# A nanobody against an NADPH-dependent FMN reductase

The target was an NADPH-dependent FMN reductase, an enzyme that reduces flavin mononucleotide.

Target sequence: MSKVVLLAGSPSIQSKSSALLQRVARLLKTQGVALELFTLEDFPAEDLINARWDSPAVNEFVQIVAQSDGLVVSTPVYKAAYSGALKTVLDLLPERALENKAVLALASAGSAGHLLAVDYALQPVLTALKARHIVGAVFATDKDFTRNEDLSYQIADPILARLDAAVSQLVAHLPNPEHARIPAGELAKSVQAARISI

Starting nanobody: QVQLQESGGGLVQAGGSLRLSCAASAAFTRPYAMGWYRQAPGKERAAAAAADFFGGRGAADSVKGRFTISRDNAKNTVYLQMNSLKPEDTAVYYCAADLSSSPRWDYWGQGTQVTVSS

Co-folded model of the target and the binder:
């Protein structure tokens, strides 16, 4: 069974970029992919700032990434780049940490003018870690989200379609993909049903 | 060994409140979902409420408005605040975790008894 690490690079799990990651998580789970979920809160801030290689939280993350087949990372766009806090986590991965792994990046920004920020800022980091396949990035702006009363976000249909396509490409690069996967239309219905059936 | 630790059950009068908690052992690496099921005497185990890692929440119709689920991802802990309890809520409440993609709800606690007297 394929295993994918999901890393929320936002300070808050209630963020727009984390909502993109939530959609990806549901899609992967319905595809039979094992998930390993991480946020920035899983790491002591002092360990990240001081680059503590022997941090137990960092060692756990490194081990789980080493055993995984893929990585999905979400981030807000801050100052034309991915979040600085996300960088402190990525800095503690060993060289070649993403070798033989498929990678998908998800980003949210205030406007479409920041479309290339993640590609120019984040992709070199992922390449330095030897990522085998960078599937691309799914980029959303503030207008693509509607805030629910429980403070979660509803994602606009065009972005959902891009997420679904990106997940399909990610799964295609994972080892031992299962035959007769759920068709894209049925995948969207299956994700909705799984959320309701919690 | 992976374990779920339930607490907070007991005896309470109708109209009262209880708060259940369930912590996943350190061997869990962040459950995708955690939740509560209950089994009344002579009944099948049924879902009460669940919460996912990303703040999504759901509750069974029979407890909506009375039961509130919350989740602390940093502690791998889920809480069930049960208000306006009725004798019909008397059951063993089981914590469950959905840790991997399949099968769903792979891990179960031992259960905690909730008894609501009239």

The site spanned a helix bearing target Q22 and K29, a neighbouring strand bearing L35 and L37, and adjoining loops. Nothing here was measured: structures and outcomes alike were computed. Numbering is sequential along each chain, not by an antibody scheme.

At the start, binder R30 in CDR1 formed salt bridges with target D42 and E60, while binder Y32 lay against target K29, L35 and L37. In CDR2, F53 and F54 supplied aromatic packing and D52 hydrogen-bonded to target Q22. In CDR3, D98 paired with target K29. Each candidate carried mutations in the working design, the best nanobody so far, and was compared with it.

1. Carrying R30M+P31I+Y32H, the nanobody was predicted to be a much weaker binder. It could not be placed reliably on the target. Methionine could not reproduce the salt bridges of R30, and histidine offered less nonpolar surface than Y32. Either loss, or replacing the rigid P31, might have unsettled CDR1.

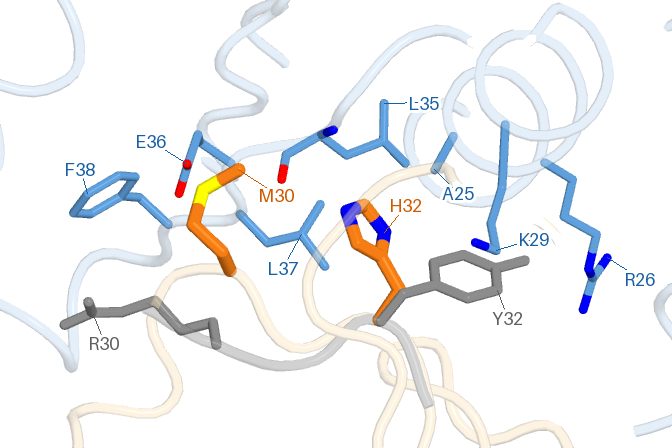
Y32H and R30M, overlaid on the earlier pose near target K29, L35 and L37, with old side chains gray, new ones orange and target residues blue. Here and below, any dashes link polar atoms that lie close in one sampled model; a bond that most other predictions lack is treated as absent in the text.

2. With T29N+Y32E+D52Y, engagement was expected to be severely impaired. No dependable pose emerged. Binder T29 had made no lasting contact, but Y32E put a charge where a ring had met two target leucines, and D52Y replaced a small hydrogen-bonding partner of target Q22 with a bulky one.

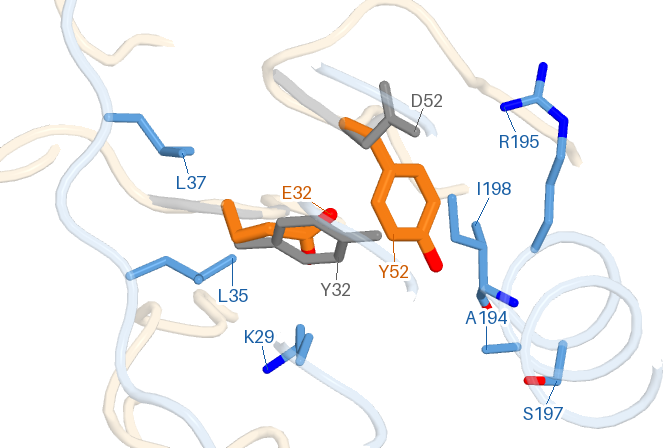
Y32E and D52Y, overlaid on the earlier pose near target K29, L35 and L37.

3. The computed affinity of Y32E+R104N was far lower. Its placement was again uncertain. Since binder R104 had no steady partner, suspicion fell on Y32E: the nearby target K29 apparently did not make glutamate a substitute for aromatic packing, although the mutation was not tested alone.

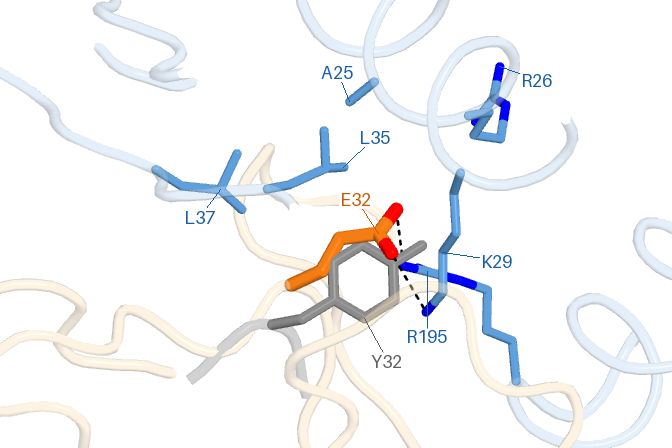
Y32E beside target K29, L35 and L37.

4. G58S+S100F gave a much tighter binder in the model and became the working design. Binder S100 had offered a backbone hydrogen bond to target K29. F100 instead packed against target L6, L35 and L37 and bonded backbone to backbone with L35. Burying a ring among leucines was the likeliest benefit, as S58 only brushed the target's C-terminal tail, but the two were not separated. The pose also shifted: binder Y32 now hydrogen-bonded to target Q22 and lay against K29 and I198.

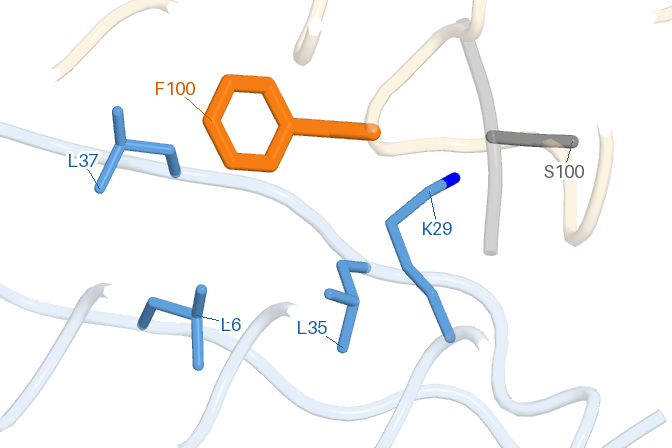
S100F with target L6, K29, L35 and L37, the old binder overlaid on the new pose.

5. Predicted binding by Y32T+R104P trailed far behind the working design. No convincing complex was found. Threonine was probably too short to span the contacts of Y32, and proline may have distorted CDR3 where R104 had only grazed target K29.

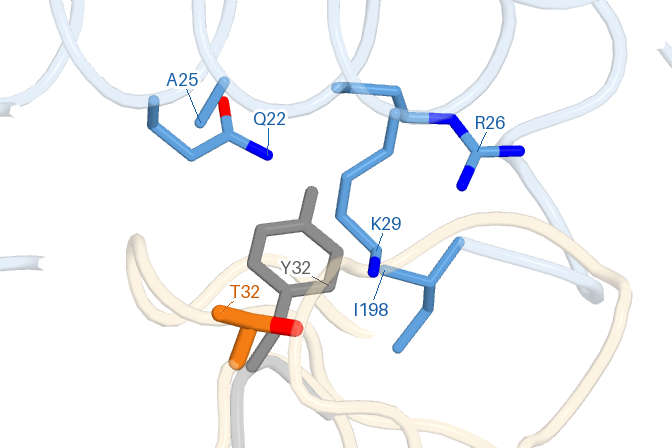
Y32T, overlaid on the earlier pose near target Q22, K29 and I198.

6. The computed verdict on F53Y+D98E+P103G was reduced binding. Binder Y53 kept target I13 and L37 but lost T39. E98 retained the salt bridge to target K29 and added one to R195, to which the G103 backbone also bonded. These extra polar contacts may not have repaid the cost of a hydroxyl on a nonpolar patch or of a more flexible CDR3.

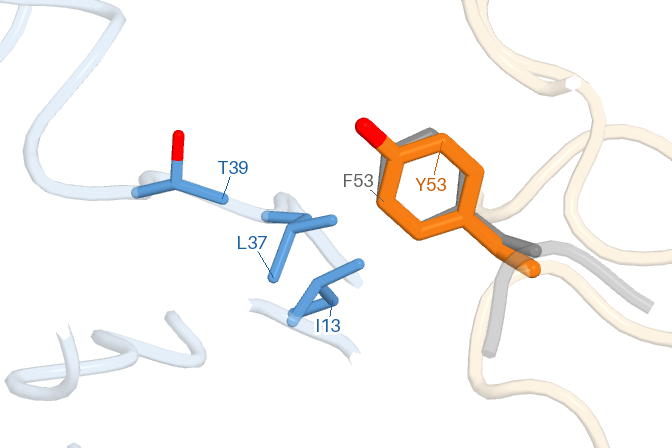
F53Y beside target I13, L37 and T39.

7. Carrying S101I+P103K, the nanobody was predicted to bind much more weakly. Like the serine before it, I101 only skimmed target A34, L35 and E36. K103 packed against target M1, whereas the proline had been near K29 and G32, and the pose moved. Losing proline's restraint on CDR3 was a possible cause; the contacts alone did not explain so large a drop.

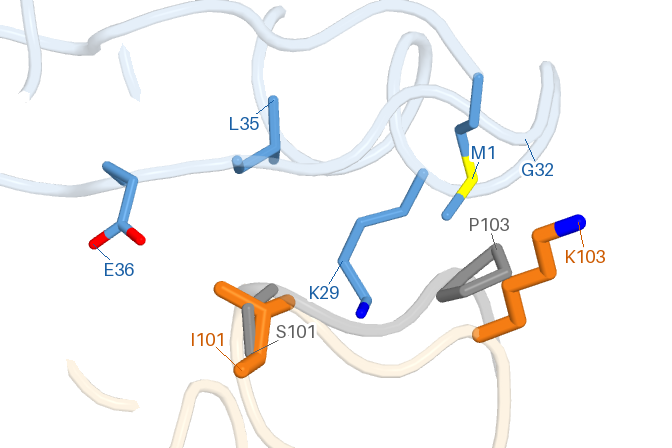
S101I and P103K near target M1, K29, G32, L35 and E36.

8. With Y32L+F53Y, modelled engagement was impaired. Binder L32 still met target K29 but gave up the hydrogen bond to Q22 and the packing on I198, while Y53 again lost target T39. Leucine seemed to cover only part of the surface that the ring had reached.

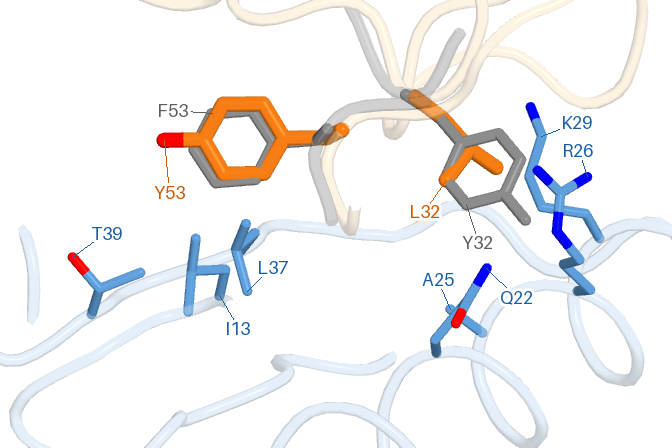
Y32L and F53Y near target I13, Q22, K29, L37 and T39.

9. The predicted affinity of Y32L+F53W was far lower than the working design's. The complex had no trustworthy pose. Only position 53 differed from the preceding candidate, so tryptophan was tolerated less well than tyrosine in this background, perhaps because its double ring was too large for the surface at target I13 and L37.

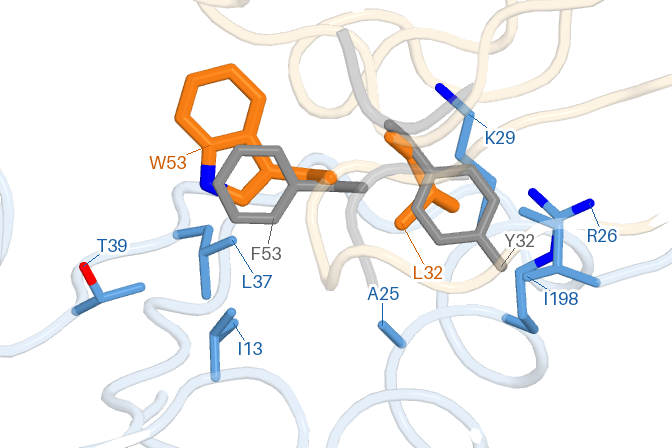
Y32L and F53W near target I13, K29, L37 and T39.

10. Y32A+F53N+W105S produced a far looser binder in the model. Its position could not be settled. Binder W105 had no lasting target contact, but the other mutations removed rings that had packed against target K29 and I198, and against I13, L37 and T39. Small or polar replacements presumably left these surfaces uncovered.

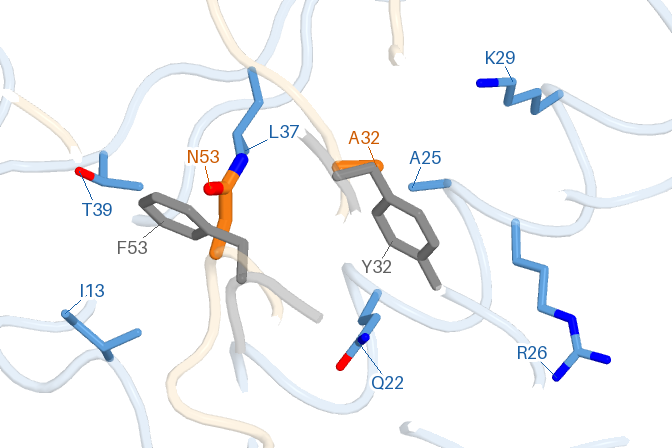
F53N and Y32A near target I13, K29, L37 and T39.

11. Predicted binding by Y32F+G56N surpassed that of the working design, which it replaced. Binder F32 surrendered the hydrogen bond to target Q22 but lay along the helix at A25, R26 and K29, where a methyl group and the aliphatic stems of long side chains suit a nonpolar ring. In CDR2, N56 hydrogen-bonded to target S152, whereas glycine had merely skirted D150 and I198. Either mutation could have supplied the gain.

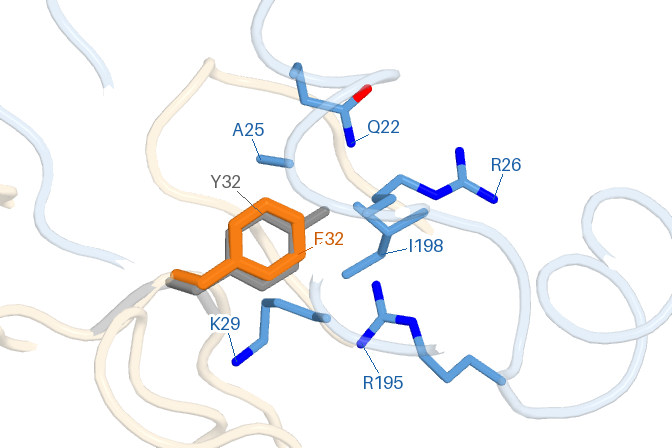
Y32F beside target Q22, A25, R26 and K29.

12. The computed verdict on S58A+A96W+R104K was essentially unchanged binding, and the working design stayed. Binder A58 remained at the fringe of the target's tail, and neither W96 nor K104 held a steady contact. The bond from binder N56 to target S152 disappeared without evident net cost.

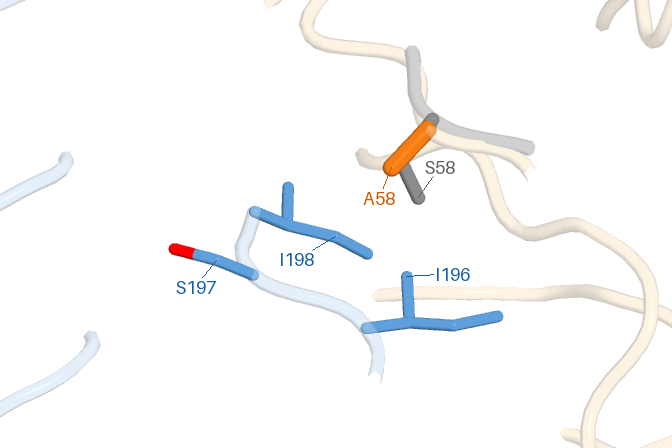
S58A near target I196, S197 and I198.

13. Carrying D52S+L99K, the nanobody was expected to be a much weaker binder. Yet S52 preserved the contacts with target Q22 and I198, K99 preserved the backbone bond to target K29, and binder R57 gained a salt bridge to target D150. The contacts did not explain the result. Both mutations made the binder more positive, which might have been unwelcome near a basic helix.

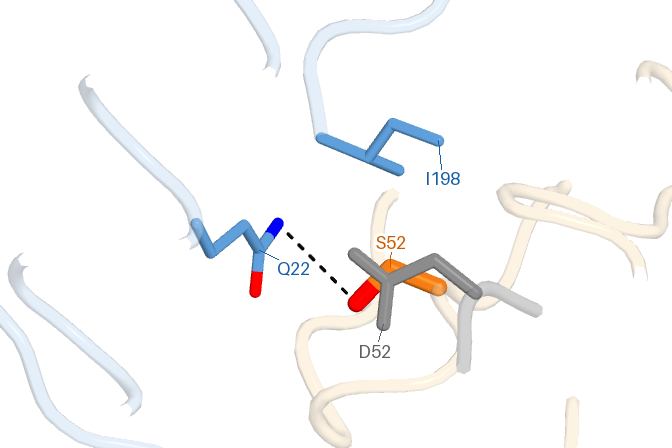
D52S beside target Q22 and I198.

14. With S58A+A96W+W105E, predicted engagement was enhanced, and this became the working design. A58 only grazed target I196, and neither W96 nor E105 made steady contact. Elsewhere, binder P103 settled against target K29 and V33, and binder R30 bonded to the backbone of target L37, while binder S102 lost a bond to K29. Comparison with candidate 12 pointed to gaining E105, keeping R104, or both, probably acting indirectly through CDR3 shape or charge.

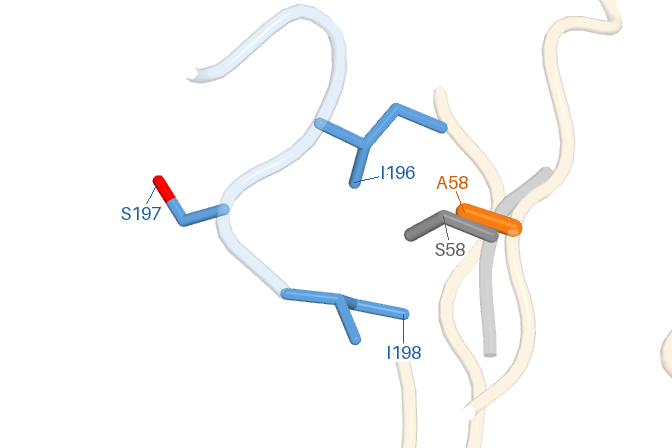
S58A beside target I196, S197 and I198.

15. The computed affinity of F32R+F53Y+F54L was far lower. No reliable binding mode remained. R32 brought a positive charge towards target R26 and K29, Y53 added a hydroxyl near target I13 and L37, and L54 replaced the ring that had covered target I13, S18, L21 and Q22. Any of these could have contributed.

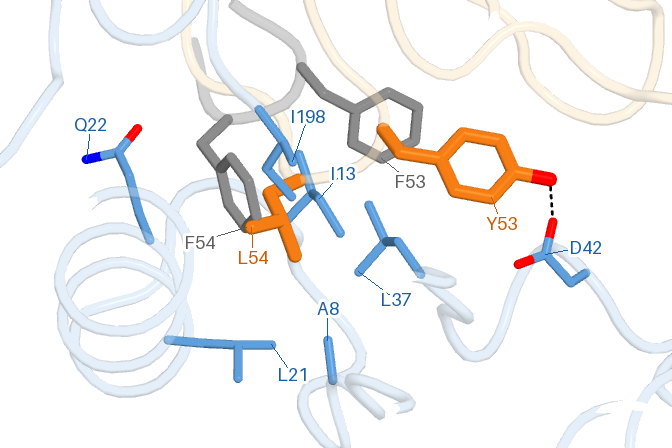
F54L and F53Y near target I13, L21, Q22 and L37.

16. N56G+D98E+F100S gave a much looser binder in the model. G56 lost the bond to target S152, while E98 kept the salt bridge to target K29. S100 still bonded to target L35 and touched L37 but no longer reached L6, and the contacts of binder F53 and F54 rearranged. Together with candidate 4, this suggested that backbone pairing could not replace the ring at position 100.

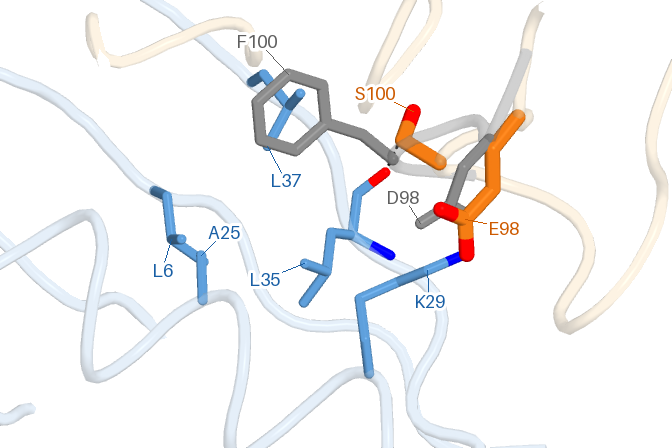
F100S and D98E near target L6, K29, L35 and L37.

The best design overall was candidate 14, which differed from the start by Y32F+G56N+G58A+A96W+S100F+W105E. It was predicted to bind far better than the starting nanobody, with a confidently modelled interface.

Final nanobody: QVQLQESGGGLVQAGGSLRLSCAASAAFTRPFAMGWYRQAPGKERAAAAAADFFGNRAAADSVKGRFTISRDNAKNTVYLQMNSLKPEDTAVYYCWADLFSSPREDYWGQGTQVTVSS

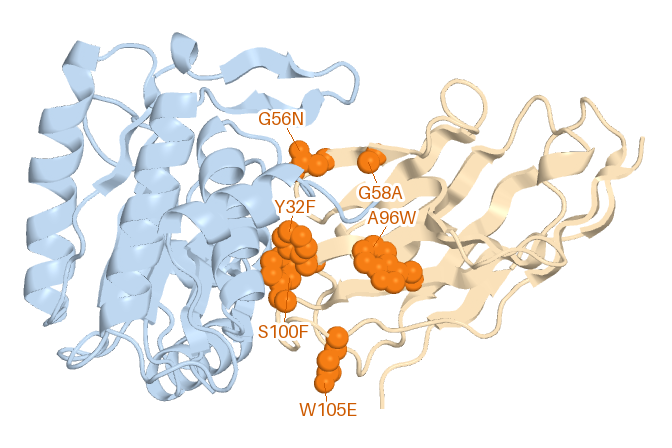
The whole final complex, with the target pale blue, the binder pale orange and side chains that differ from the start as orange spheres.

For this target, the predictions favored an interface carried by phenylalanines: binder F100 among target L6, L35 and L37; F32 along the helix from target Q22 to K29; F53 on target I13 and L37; and F54 on target I13, S18, L21 and Q22. Around them, the preferred design had salt bridges from binder R30 to target D42 and from binder D98 to target K29, and hydrogen bonds from binder D52 and N56 to target Q22 and S152. Its CDR3 paired backbones with target L35 through F100 and S101, and rested P103 against target K29, G32 and V33.

The predictions argued against small, aliphatic or charged side chains at binder position 32, and against polar or larger ones at 53. They also disfavored candidates that removed F100 or P103, or combined the loss of D52 with a lysine at 99. Because mutations always came in groups, most of these single-position preferences remained inferences.